A phenylalanine in a loop near the end of the chain marked the site on our target, the BetR domain protein. It lay beside a hydrophobic patch of helix edged with charged residues, and we followed a series of nanobody variants against that surface. All the structures and effects described here were predicted by a model, and none was tested in an experiment.

The target sequence was: MNKAKLYSALAMKEMHVNDFLKELNNHGLKLSKSAYYSRIRGEQEFDIKEIKTIVKVLNLTREEMNDIFFGELVS

The starting nanobody was: EVQLVESGGGLVQPGRSLTLSCAASGFPFEGYIMGWYRQAPGKQRELVAAITNVGTLYADSVKGRFTISRDNAKNSIYLQMNSLRPEDTALYYCAAVSITDSDKEYWGQGTQVTVSS

A model of the two together, with the target as the first chain:
């Protein structure tokens, strides 16, 4: 996960972490602050359902979603 | 109708390899995040790997050992599992999650992988 690009997307929406987690919860994703920061630190990866909810909340394009959460395909 | 059909599971010795396959039908394949999950007895289901048209994601426990791939012509994804360990023993599920605003997600029946001497 590219945390710098995620932070940029949050900044573009003028969302702080507490606002972001609240909006995720409103869309059915109950992610604790502790769980969120474990992803930011790289200790865990976001699950597919978590990624989908983040994409919805932040109105990410498919390109932005891939840039934040997925590495390039290894050929 | 949507179907995800996993295959390739089995009983193998530690250090060996397996290739799992998931054939998908009934939905626009490229519009989904495709993935492999696993669930060991007494544990929660966990993400193993995920793939889009342009990128991949791996759990830390499988990085360097497992490779996810896709074949759009066959509407299939694969999981190459190398250097298998007893802790990889689990029921492996194929999953498809829509990228769009819909709440569409689909799951296969699972294929068992057992790594034991």
């Amino acid at each position: 996960m590219n945390k710098a690009k995620l932070y940029s997307a949050l900044a573009m929406k003028e969302m702080h972490v507490n606002d972001f987690l609240k909006e995720l919860n409103n869309h059915g994703l109950k992610l604790s602050k502790s769980a969120y920061y474990s992803r930011i630190r790289g200790e865990q990866e976001f699950d597919i359902k978590e990624i989908k909810t983040i994409v919805k909340v932040l109105n990410l394009t498919r390109e932005e979603m891939n840039d934040i959460f997925f590495g390039e395909l290894v050929s | 109708e949507v179907q995800l059909v996993e295959s390739g599971g089995g009983l193998v010795q530690p250090g060996r390899s397996l290739t799992l396959s998931c054939a998908a039908s009934g939905f626009p394949f490229e519009g989904y995040i495709m993935g492999w999950y696993r669930q060991a007895p007494g544990k929660q289901r966990e993400l193993v790997a995920a793939i889009t048209n342009v990128g991949t994601l791996y759990a830390d426990s499988v990085k360097g050992r497992f490779t996810i791939s896709r074949d759009n012509a066959k509407n299939s994804i694969y999981l190459q599992m190398n250097s298998l360990r007893p802790e990889d023993t689990a029921l492996y599920y194929c999953a498809a999650v829509s990228i769009t605003d819909s709440d569409k997600e689909y799951w296969g029946q699972g294929t068992q992988v057992t790594v034991s001497s």

Residues were numbered sequentially along each chain, not by an antibody scheme. That phenylalanine was the target's F70, and the nanobody met it with I33 from CDR1 and T52 and L57 from CDR2. Its framework residues Y37 and L47 covered target D47 and I48, while CDR3 lay against the helices.

The first trial changed the binder from A to V at position 50, I to E at position 99 and E to D at position 105. A50 had rested against target I48, I99 against R62 and M65, and E105 had formed a salt bridge with K49. The calculation strongly disfavored the variant and found no reliable binding pose. Crowding, a charge in a hydrophobic spot or a shortened acid could each have been responsible.

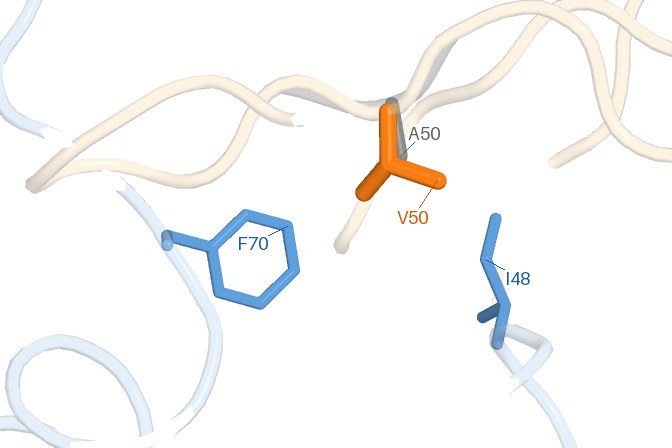
A to V at position 50 is overlaid on the earlier pose, with the old side chain gray, the new one orange, and target I48 and F70 blue. Throughout, dashed lines are the polar contacts of just the one model drawn; the text follows the consensus of the predictions, so the two can differ.

The second trial combined G to S at position 31, A to G at position 50 and L to M at position 57. G31 had grazed target R62, A50 had met I48, and L57 had lain against E45 and F70. The modelled interface improved, making this the best design so far. M57 kept the leucine's partners, G50 just brushed target F70, and binder T56 moved its backbone hydrogen bond from target G71 to E72, while I51 and V54 lost contacts with target L73. CDR2 seemed to have resettled, though no single mutation could be credited.

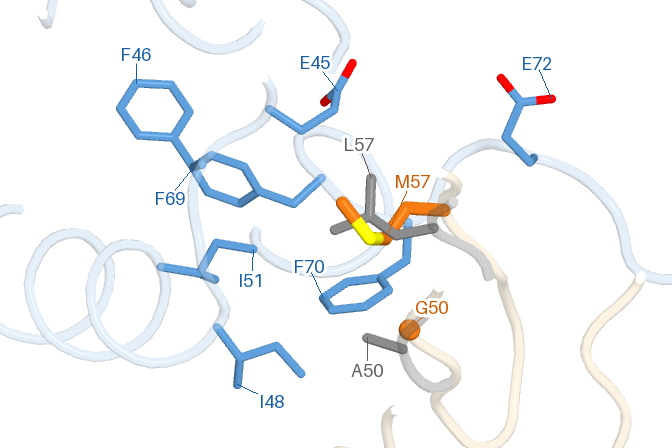
L to M at position 57 and A to G at position 50 appear with target E45, I48 and F70.

Next came K to G at position 104, in CDR3, where the lysine had only skimmed target K52. This was predicted to be helpful and was carried forward. The glycine's contact was equally faint, so contacts did not explain the gain, though removing a positive charge near a target lysine may have eased repulsion.

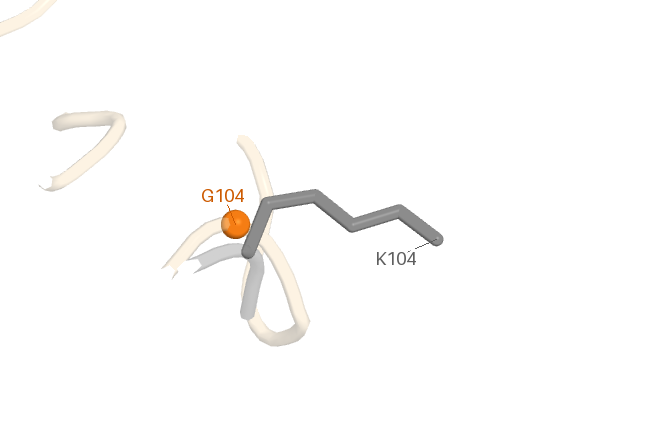
K to G at position 104 is shown with no target residue close enough to draw.

The fourth trial made S to D at position 31, T to F at position 52 and D to S at position 101. S31 and D101 had made backbone hydrogen bonds to target R62 and K52 respectively, while T52 had hydrogen-bonded to N66 and touched F70. The variant was expected to be a weaker binder. D31 gained a salt bridge to target R62 and S101 kept its bond, but F52 gave up N66 and reached R62 and M65. That loss may have outweighed the new charge pair.

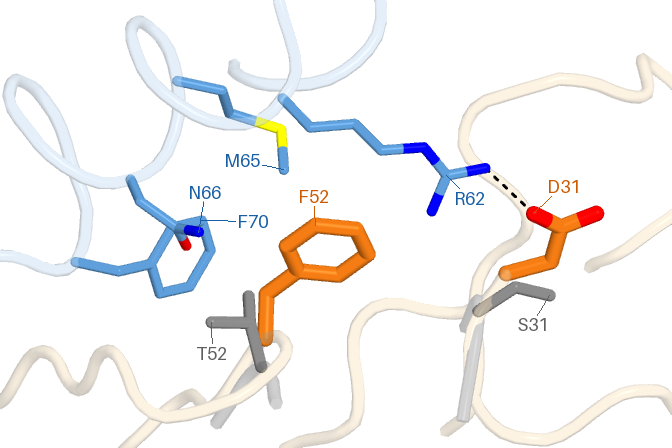
T to F at position 52 and S to D at position 31 are drawn with target R62, M65, N66 and F70.

M to F at position 57 then replaced the CDR2 side chain lying against target E45 and F70. The modelled interface deteriorated sharply, leaving no dependable pose. A rigid ring probably could not fit where leucine and methionine had.

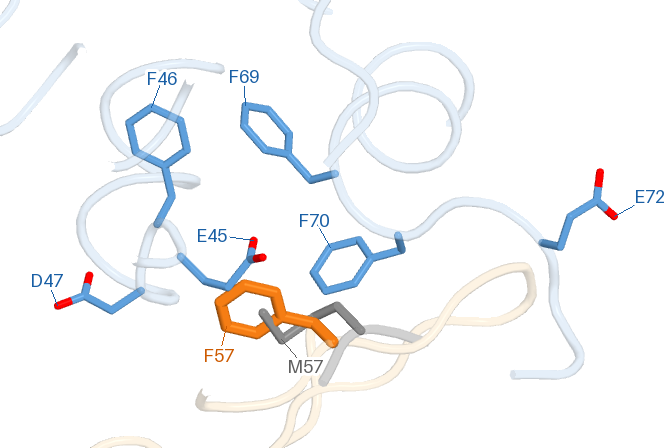
M to F at position 57 appears near target E45, F69 and F70.

The sixth trial brought I to L at position 33, T to V at position 56 and Y to G at position 58. I33 had contacted target I48, M65 and F70, T56 had hydrogen-bonded to E72, and Y58 had leaned on it. The calculation disfavored the set. L33 kept its partners, and V56 kept the bond between backbones and touched target V74, but the hydroxyl's bond and the tyrosine's packing were gone. Losing the ring was one plausible cost.

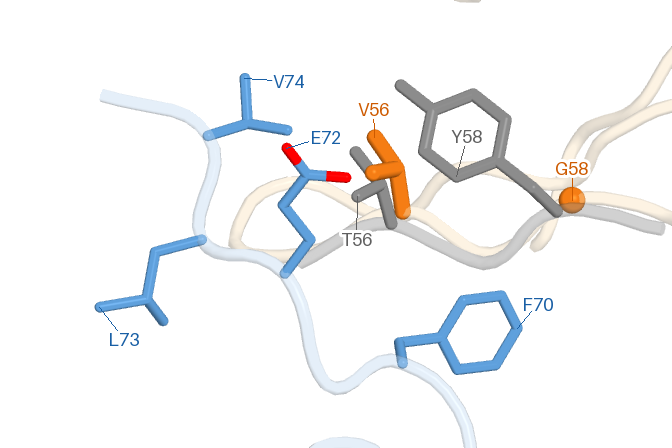
T to V at position 56 and Y to G at position 58 are shown beside target E72, L73 and V74.

In the seventh trial the mutation was G to Y at position 50, where glycine had hardly reached target F70. It was predicted to be very harmful, and the nanobody could not be placed with confidence. There was probably no room for a ring there.

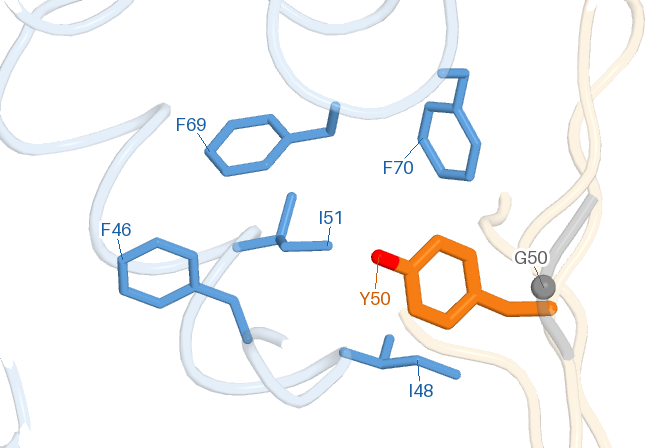
G to Y at position 50 is drawn among target F46, I48 and F70.

The eighth trial joined S to R at position 31, G to A at position 35 and G to L at position 55. S31 had its backbone bond to target R62, G35 had grazed I48, and G55 had brushed F70 and L73. A much weaker binder was expected, and no clear pose emerged. Added bulk at either glycine, or an arginine facing the target's arginine, might have been the cause.

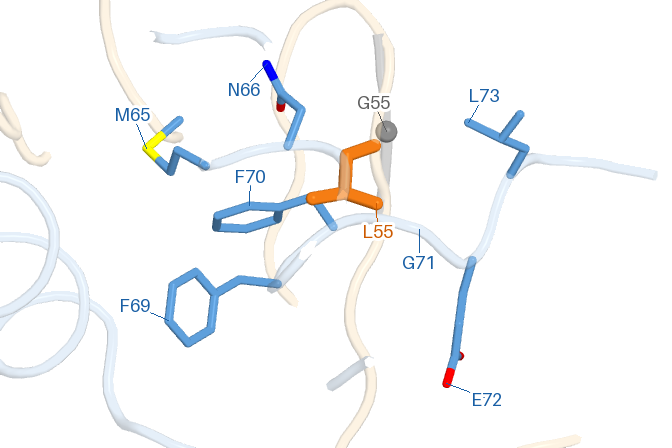
G to L at position 55 is overlaid on the earlier pose, near target N66, F70 and L73.

Then came T to A at position 56, where threonine had bonded to the backbone of target E72 through both its backbone and its hydroxyl. The calculation favored it, and it became the best design so far. A56 nestled against E72 and made backbone hydrogen bonds with target G71 as well as E72. The smaller side chain may have let the two backbones align more closely.

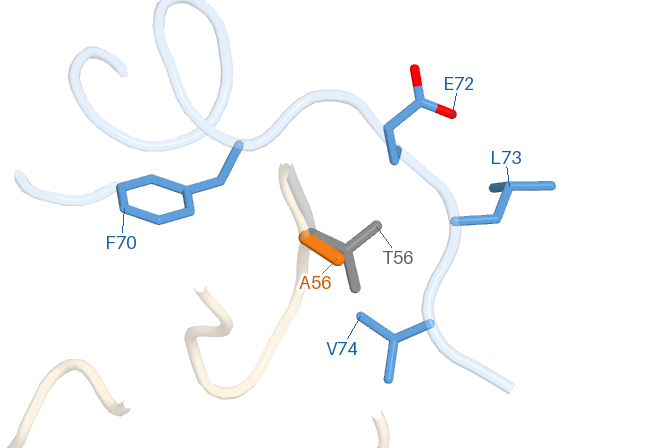
T to A at position 56 appears with target F70, E72, L73 and V74.

The tenth trial took T to F at position 52 alone, replacing the threonine that touched target F70 and hydrogen-bonded to N66. The modelled interface deteriorated. The ring contacted target R62, M65 and F70, and new hydrogen bonds formed to N66 and F70. However, binder S31, V54 and I99 lost their respective contacts with target R62, N66 and K52, suggesting that the bulk displaced its neighbors.

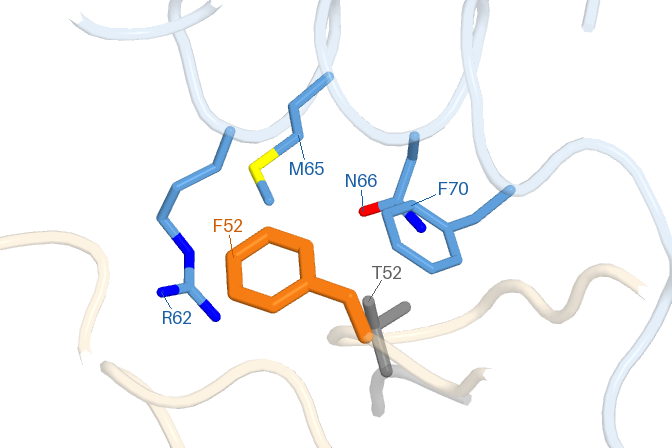
T to F at position 52 is shown with target R62, M65, N66 and F70.

The next trial combined T to F at position 52 with V to R at position 97 and I to F at position 99. T52 had held target N66 and F70, V97 had met I48, and I99 had sat against K52, V55 and M65. This was heavily disfavored by the calculation, with no trustworthy pose. The larger side chains probably overfilled the interface.

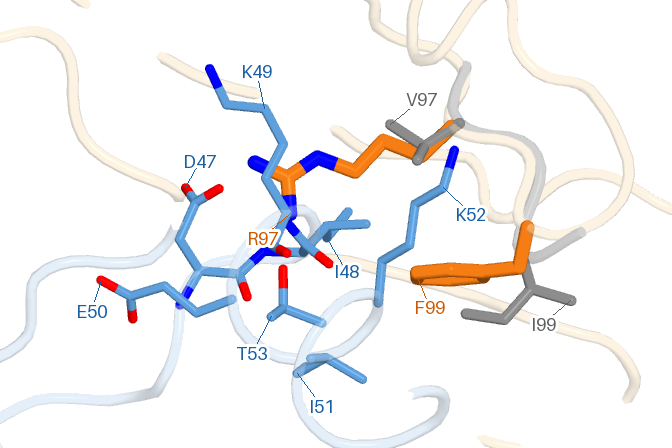
I to F at position 99 and V to R at position 97 are overlaid on the earlier pose, near target I48, K49 and K52.

The twelfth trial made T to K at position 52, again beside target N66 and F70. It was expected to be a far weaker binder, and no convincing pose was found. Like phenylalanine, lysine was presumably too large, and it also brought positive charge near target R62.

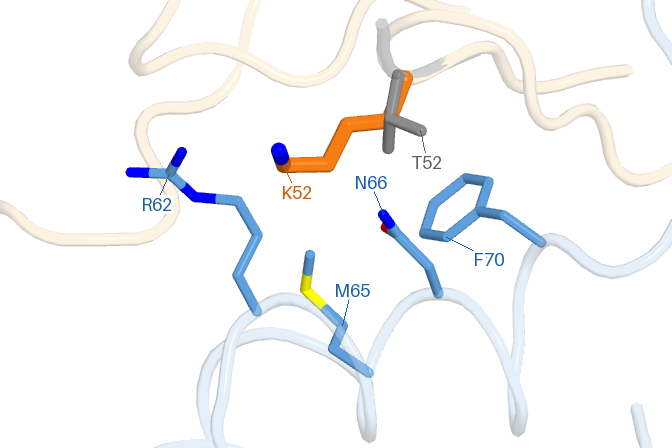
T to K at position 52 is drawn with target R62, M65, N66 and F70.

Within CDR3, the next mutations were D to E at position 101, S to H at position 102 and E to F at position 105. D101 had a backbone bond to target K52, S102 had skimmed that lysine, and E105 had paired with K49. Together they were predicted to be very harmful. Positions 101 and 102 kept their contacts, but F105 touched target K49 without a salt bridge, and binder I99 lost target V55. The missing charge pair was a likely contributor.

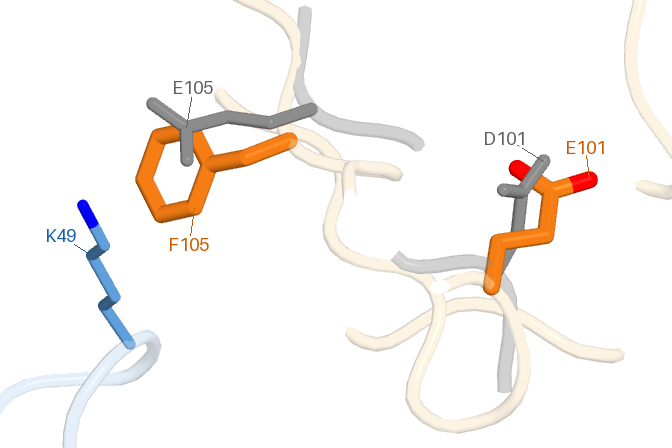
E to F at position 105 and D to E at position 101 appear with target K49.

The fourteenth trial was I to W at position 51, where the binder's isoleucine had rested on target V74. The modelled interface deteriorated greatly. W51 only grazed target F70, while binder S31 lost its bond to R62 and I99 parted from K52 and V55. Such distant losses suggested that the large ring had shifted the nanobody.

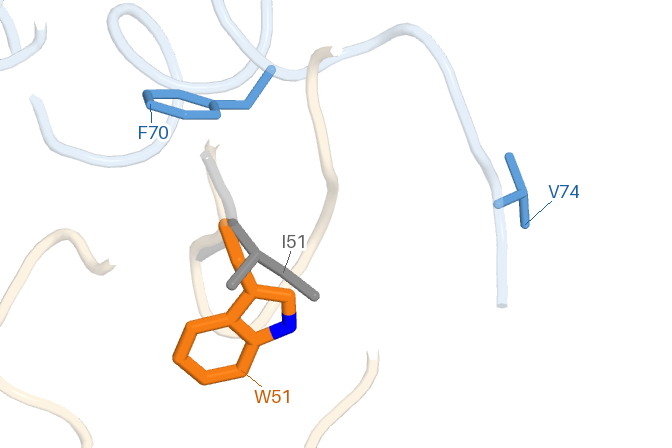
I to W at position 51 is shown with target F70 and V74.

The fifteenth trial made G to A at position 50, M to N at position 57 and I to L at position 99. G50 had lightly touched target I48 and F70, M57 had covered E45 and F70, and I99 had met K52, V55 and M65. The calculation strongly disfavored this combination. A50 pressed on target I48, N57 lost E45 but bonded to the backbone of F69, and L99 exchanged V55 for R62. The new polar bond apparently did not make up for the altered packing.

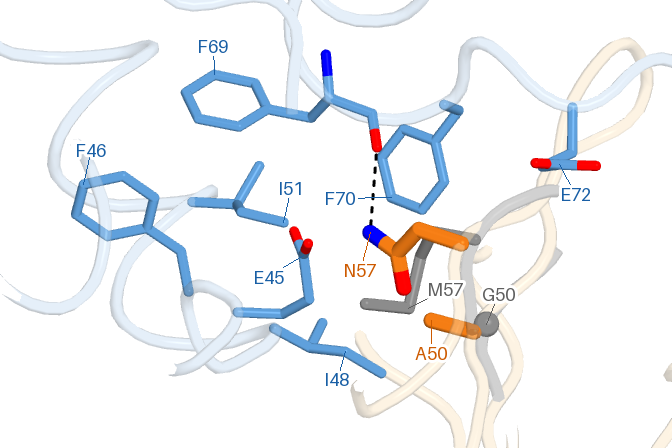
M to N at position 57 and G to A at position 50 are drawn with target E45, I48, F69 and F70.

Another trial joined G to V at position 55, A to I at position 56 and I to V at position 99. G55 had brushed target N66, F70, E72 and V74, A56 had bonded to G71 and E72, and I99 had contacted K52, V55 and M65. The prediction was a much weaker binder with no reliable pose. Branched side chains may have pushed CDR2 off the target's loop, although the shorter residue at 99 could also have mattered.

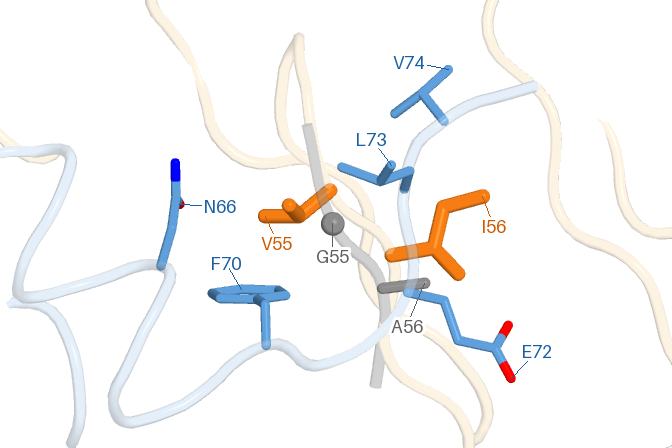
A to I at position 56 and G to V at position 55 appear near target N66, F70, E72 and V74.

The seventeenth trial was M to S at position 57, where methionine had spanned target E45 and F70. It was predicted to be harmful. Serine kept F70 but lost E45, and binder I99 slipped from target V55. Serine was probably too short to fill the space.

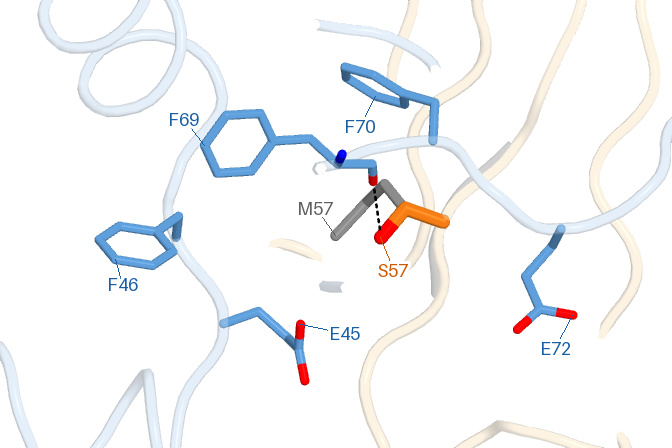
M to S at position 57 is shown with target E45, F69 and F70.

The best design overall was therefore the one from the ninth trial, carrying S31, G50, A56, M57 and G104. The calculation favored it over the start by a wide margin and modelled its interface with confidence.

Its sequence was: EVQLVESGGGLVQPGRSLTLSCAASGFPFESYIMGWYRQAPGKQRELVAGITNVGAMYADSVKGRFTISRDNAKNSIYLQMNSLRPEDTALYYCAAVSITDSDGEYWGQGTQVTVSS

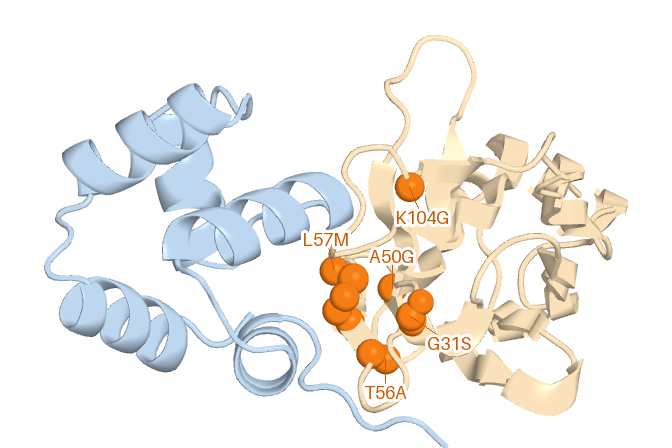
The whole final complex is shown with the target pale blue, the binder pale orange and the side chains that differ from the start as orange spheres.

So what did this target want from a binder? The predictions favored aliphatic side chains over its hydrophobic patch, with binder I33 and M57 on target F70, L47 and V97 on I48, and I99 on V55 and M65. Polar anchors surrounded them, as binder Y37 hydrogen-bonded to target D47, T52 to N66 and the A56 backbone to G71 and E72, while the acidic E105 paired with K49.

Single mutations supported alanine at binder position 56, glycine at 104, a compact threonine at 52, isoleucine at 51 and a flexible hydrophobic chain at 57. Position 50 appeared to need a very small residue, while the case for G55, I99 and E105 rested only on combined mutations. Above all, the predictions favored keeping CDR2 free of extra bulk, avoiding aromatic rings at 50, 51, 52 and 57 and lysine at 52.